A minibinder against a bacterial VOC family protein

The target was a VOC family protein from Pseudomonadota, possibly a single domain of it, with this sequence: MIDHIGLTVADYARSRAFYERALAPLGYRLVMELTPEQTGGSYHGGGFGDGKPDFWIGAGRDGQTPTTSMHVAFAANSRAAVDAFHAAALAAGARDNGAPGLRPDYHANYYGAFVIDPDGHNIEAVCHLPEDASR

Its binding site was a stretch of beta strands, bordered by loops and a little helix. The starting minibinder had 83 residues: SEEEDAKMNPIELAAQSLRLIEELERKFEARGATEAEKELIQELKWAFQFFDLVAHGPQGAEEDKKRAIRAFIRRLRELIRAQ

All structures and outcomes here were computed predictions, and none was checked by experiment.

In the starting model, binder helix 3 lay across target M32, L34, Y43 and W56, while helix 4 met target T39, S42 and R61. Target residues are always marked as such, and all others belong to the binder. Each mutant was made from the best design so far, called the template.

The first mutant was E43Q/F50W/L53I/A61T. E43 rested on target M32, F50 on target L34, Y43, G45 and W56, and L53 on target H4, G6 and W56, while A61 grazed target Y43. Predicted binding was reduced. W50 reached target I57 and G58 but left target Y43, and I53 lost target G6. Despite new contacts from Q59 and A71, the larger ring or altered branching may have fitted the strands less well.

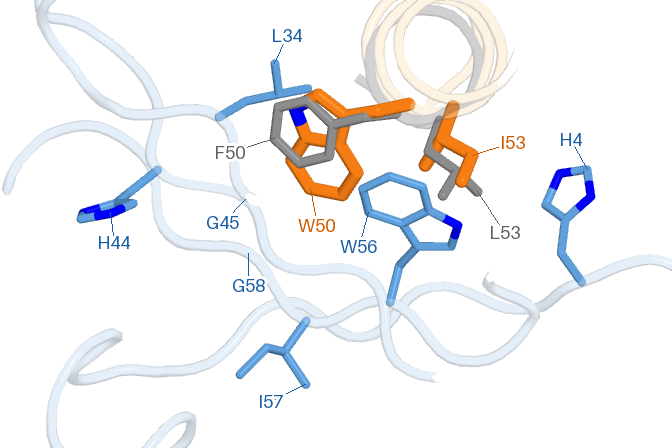
F50W and L53I near target H4, L34 and W56, with old side chains gray, new ones orange and target residues blue. Throughout, dashed lines are the polar contacts of just the one model drawn; the discussion ignores those that don't recur across predictions.

E43R/V54I changed the residues lying against target M32 and Y43, respectively. The calculation favored the pair, and it became the template. Both new side chains kept the same partners. Isoleucine may have covered the tyrosine ring more fully, and arginine's long stem may have suited the methionine, but neither mutation was tested alone.

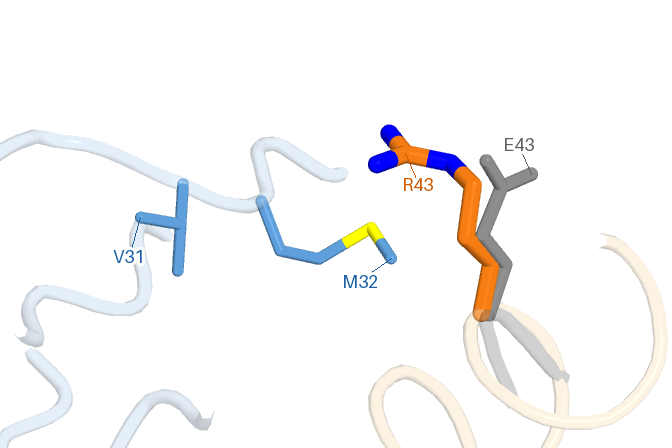
E43R beside target V31 and M32.

In A6E/E39I/I54M/A61S, the first two positions lay off the interface, I54 touched target Y43, and A61 brushed target Y43 and Q64. The modelled interface deteriorated. M54 still met target Y43, but R43 left target M32 and D64 lost its hydrogen bond to target S42. A flexible methionine perhaps held this region less firmly than isoleucine.

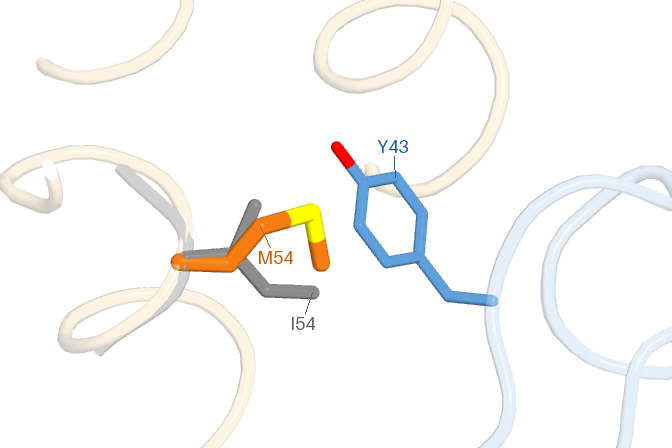
I54M beside target Y43.

Next came R43L/W46Q/G60H/D64H. R43 touched target M32, W46 spanned target M32, G51, K52 and P53, and G60 had no steady partner. D64 hydrogen-bonded to target S42 and leaned on target Y43. This set was computed to be strongly unfavorable, and the binder could not be placed reliably. Losing the broad tryptophan ring was a plausible cause, though the other mutations could have contributed.

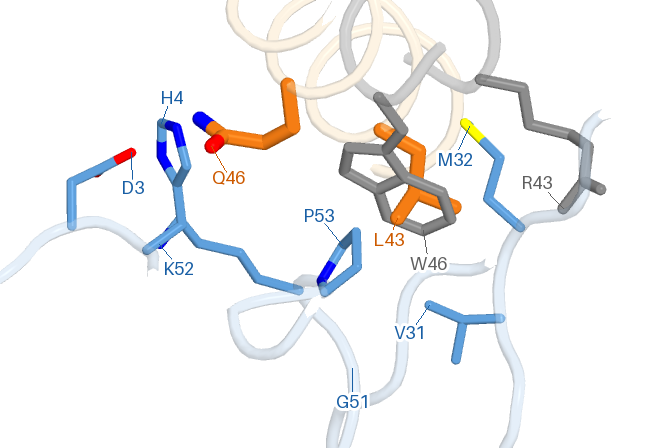
W46Q and R43L with target M32, G51, K52 and P53.

R43I/F50K/I54F/D64F replaced the arginine on target M32, the phenylalanine among target L34, Y43, G45 and W56, the isoleucine on target Y43 and the aspartate bonded to target S42. Predicted binding was greatly reduced, with no dependable arrangement of the complex. Burying a charge among nonpolar groups is costly, which made K50 a likely contributor.

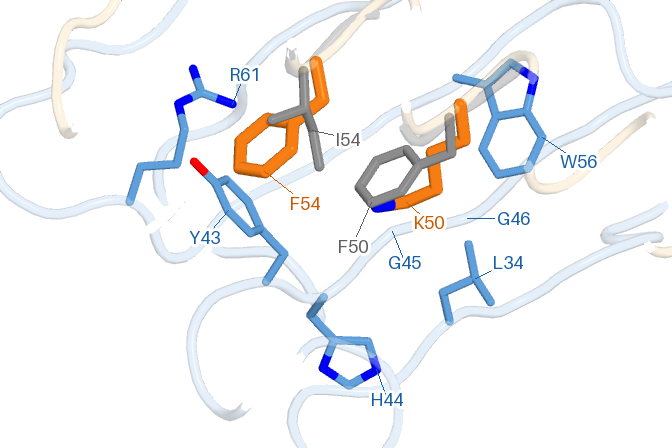
F50K and I54F, laid onto the earlier design's pose, with target L34, Y43 and W56.

R31K/F48H altered positions in helices 2 and 3 that had no lasting contact with the target. Predicted binding was essentially unchanged, and the template was kept. Neither new residue reached the target, suggesting that even the main binding helix could tolerate a change away from its contact face.

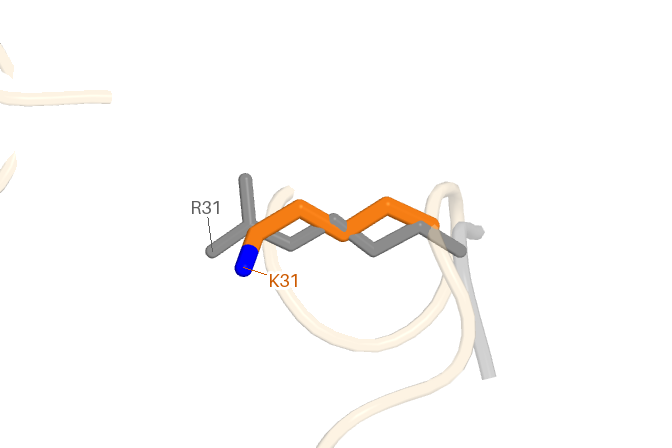
R31K, with no target residue close enough to draw.

E3A/K38R involved residues in helices 1 and 3, both clear of the interface. The calculation was about neutral, so neither was retained. A3 and R38 also found no partner, which probably explained why removing one charge and conserving another mattered little.

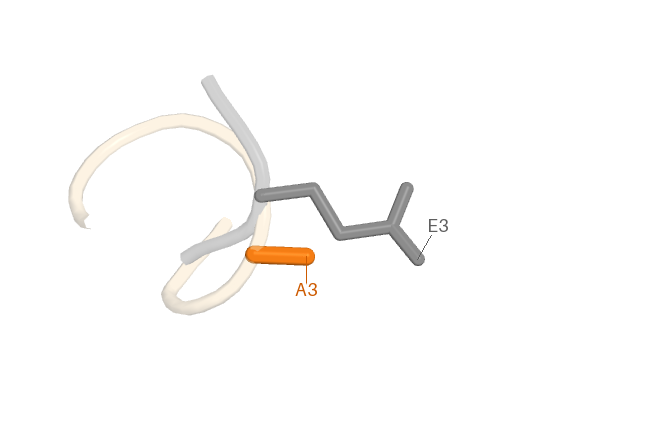
E3A, with no target residue within drawing range.

In R43Y/I54K/P58R/D64V, the original R43 met target M32, I54 met target Y43, D64 bonded to target S42, and P58 had no regular contact. The mutant was predicted to impair binding. V64 bonded to target S42 through the backbone and Q59 gained bonds to target T65, but V64 no longer touched target Y43 and R67 left target G40. Losing the carboxylate, or setting a charged K54 against the tyrosine, may have outweighed the gains.

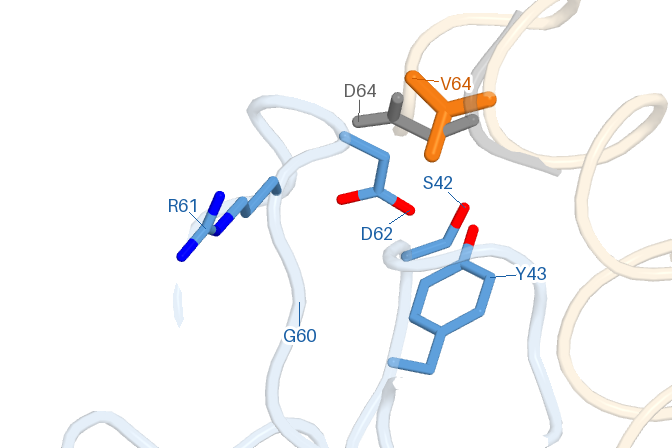
D64V among target S42, Y43, R61 and D62.

A14L/A15E/I41V/A61S changed three residues away from the target, along with the loop alanine that skimmed target Y43 and Q64. The modelled interface improved, and all four were carried forward in a new template. None made a steady target contact, but nearby Q59 now lay against target T65 and hydrogen-bonded to its backbone. The benefit may have been indirect, through loop shape or helix packing, although that bond had also appeared in disfavored mutants.

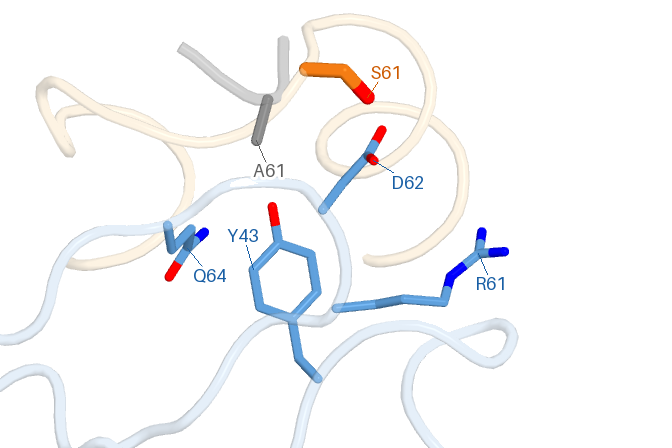
A61S near target Y43, R61, D62 and Q64.

W46M/A47Y/D64T/R67N involved both contact helices. W46 covered target M32 and the loop from target G51 to P53, A47 faced target L34, and R67 touched target G40. D64 bonded to target S42 and formed a salt bridge with target R61. The calculation strongly disfavored this mutant and gave no trustworthy placement. It may have lost aromatic packing and charge pairing while crowding target L34 with a tyrosine.

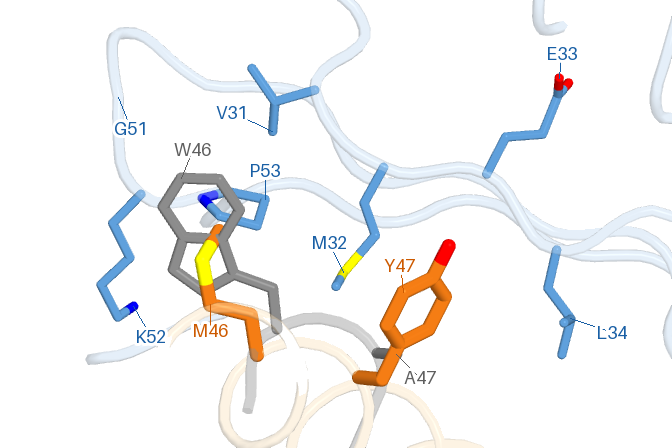
W46M and A47Y with target M32, L34 and P53.

W46H/F51L/S61N/A71G changed that same tryptophan, together with F51 on target L34 and T39, A71 on target T39, and the unengaged S61. Predicted binding fell sharply, leaving the binder's position uncertain. Three contact residues had become smaller, presumably removing nonpolar surface, and glycine may also have loosened helix 4.

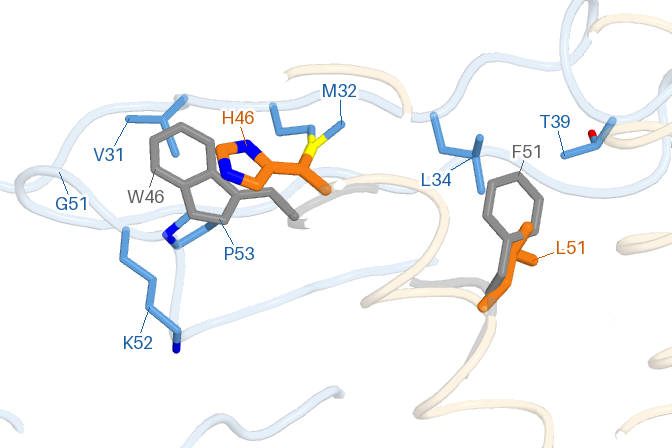
W46H and F51L with target M32, L34, T39 and P53.

L14A/E15A/V41I/E63A restored three starting residues and removed a charge from helix 4, all at positions without steady target contacts. It was computed to be unfavorable. The replacements made no such contacts either, so the interface offered no explanation. The result was consistent with L14, E15 or V41 supporting the fold, but E63A could equally have been responsible.

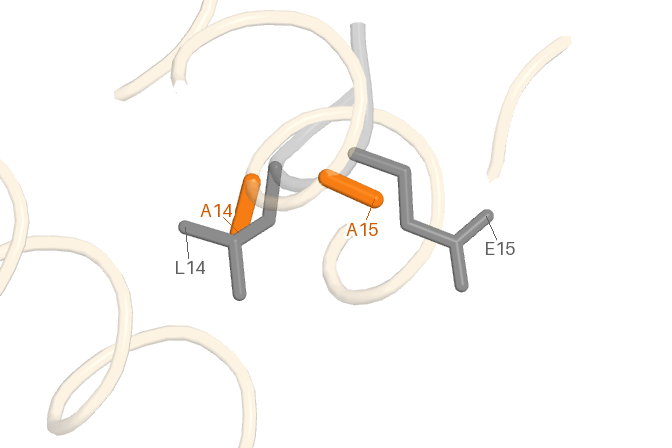
L14A and E15A, with no target residue near enough to show.

In R26K/A47Q/F51L/I80L, R26 and I80 lay outside the interface, A47 touched target L34, and F51 touched target L34 and T39. Here the modelled interface deteriorated. Q47 kept its partner, but L51 lost both, and Q49 left target W56 while gaining a hydrogen bond to target H4. Leucine probably lacked the reach of the phenylalanine ring.

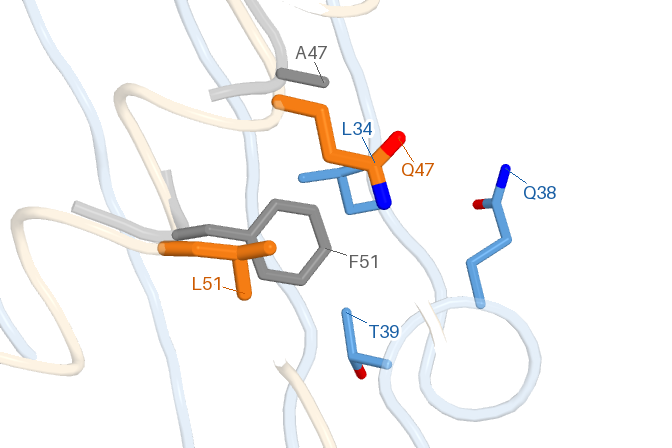
A47Q and F51L beside target L34, Q38 and T39.

R43W/Q49E replaced two hydrogen-bond donors. In this template R43 bonded to the backbone of target V31 and touched target M32, while Q49 bonded to the backbone of target P53 and touched target H4 and W56. The pair was disfavored by the calculation. W43 added target L34, and E49 gained a salt bridge to target K52 and a hydrogen bond to target W56. However, both backbone bonds disappeared and E49 sat near the negative target D3, costs that may have exceeded the gains.

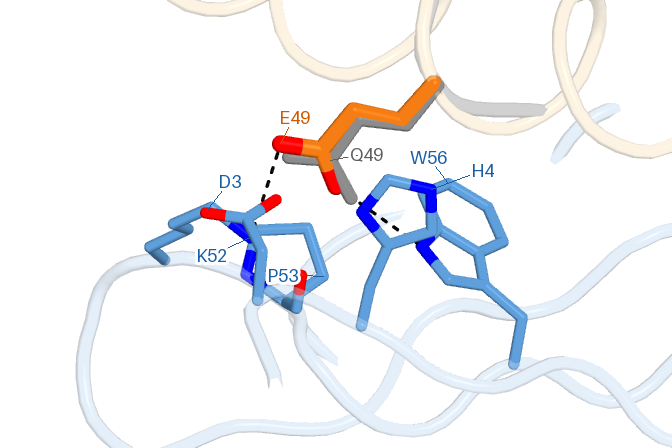
Q49E among target D3, H4, K52, P53 and W56.

F50A/L53Y shrank the residue lying on target L34, Y43, G45 and W56 and enlarged the one on target H4, G6 and W56. It was predicted to impair binding severely. A50 retained only target L34 and W56, and Y53 traded its packing for a hydrogen bond to target T8. A47, Q49 and D64 also lost contacts. Glycines leave hollows on a strand surface, and phenylalanine and leucine had probably filled them better.

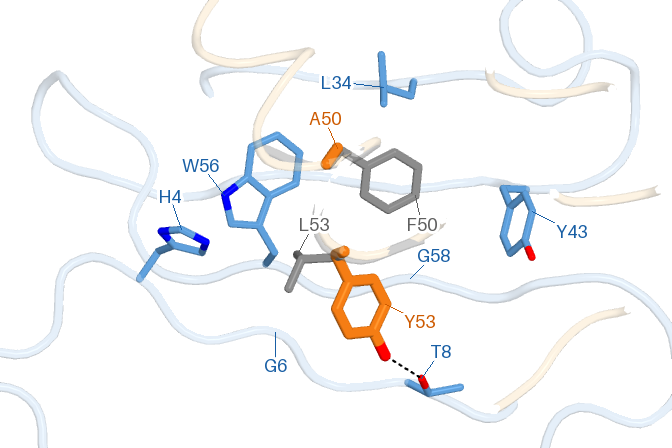
F50A and L53Y with target H4, G6, T8, L34, Y43 and W56.

R43I/I54V changed the arginine at target V31 and M32 and returned the residue on target Y43 to valine. Predicted binding was reduced. Both positions kept their packing partners, but I43 could not supply the bond to target V31, and Q59 shifted its packing from target T65 to target T8. This supported the earlier R43 and I54 pair without separating their contributions.

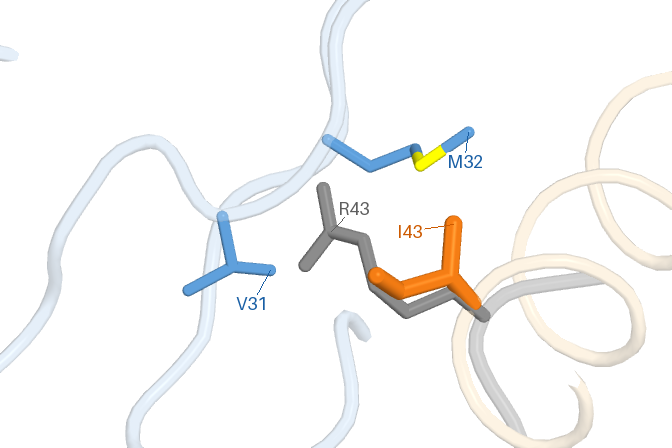
R43I beside target V31 and M32.

In W46Y/L53Y/K65L/A68H, W46 had covered target M32 and the loop around target K52, and L53 had met target H4, G6 and W56. K65 grazed target Y43, and A68 nestled against target T39 and Y43. The combination was computed to be highly unfavorable, and no credible complex emerged. Bulkier residues at 53 and 68 may have kept the helices from settling, and tyrosine may have been an incomplete substitute for tryptophan.

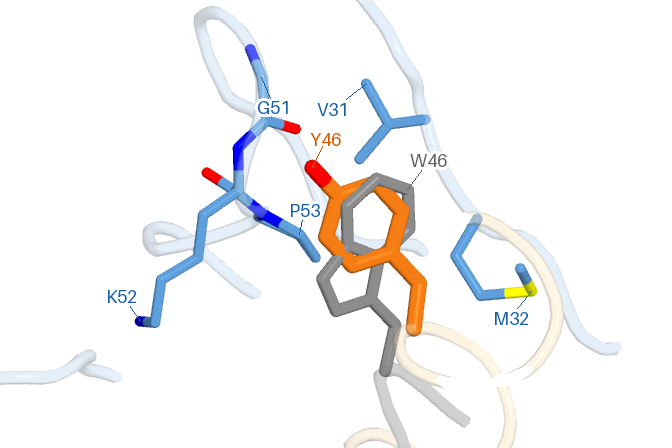
W46Y with target M32, G51, K52 and P53.

The best design overall combined E43R/V54I with A14L/A15E/I41V/A61S. Its predicted binding was improved over the start, and its interface was modelled with moderate confidence. Its sequence was: SEEEDAKMNPIELLEQSLRLIEELERKFEARGATEAEKELVQRLKWAFQFFDLIAHGPQGSEEDKKRAIRAFIRRLRELIRAQ

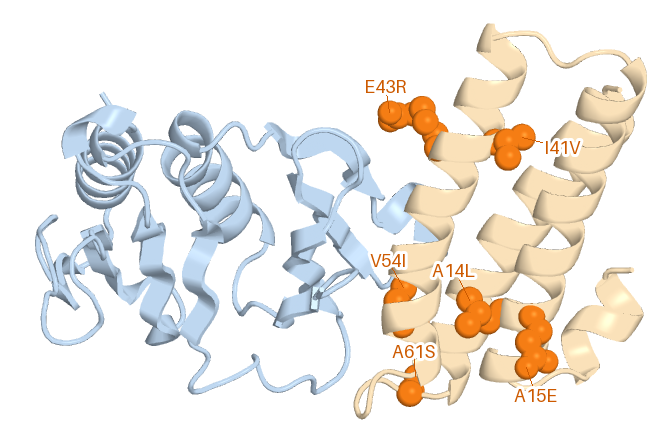
The final complex, with the target pale blue, the binder pale orange and side chains differing from the start as orange spheres.

For this target, the predictions favored a largely nonpolar face on helix 3. It had tryptophan at 46 against target M32 and P53, phenylalanine at 50 over target G45, phenylalanine at 51 against target L34 and T39, leucine at 53 over target G6, and isoleucine at 54 on target Y43. Small alanines at 47, 68 and 71 completed the packing. Around it they favored polar side chains with specific partners: R43, Q49 and Q59 bonding to the backbone of target V31, P53 and T65, respectively, and D64 pairing with target S42 and R61.

The predictions disfavored mutants that shrank the interface aromatics, introduced charge at 49, 50 or 54, put bulky rings at 47, 53 or 68, or replaced D64. Because mutations always came in groups, each of these preferences remained an inference about the individual position.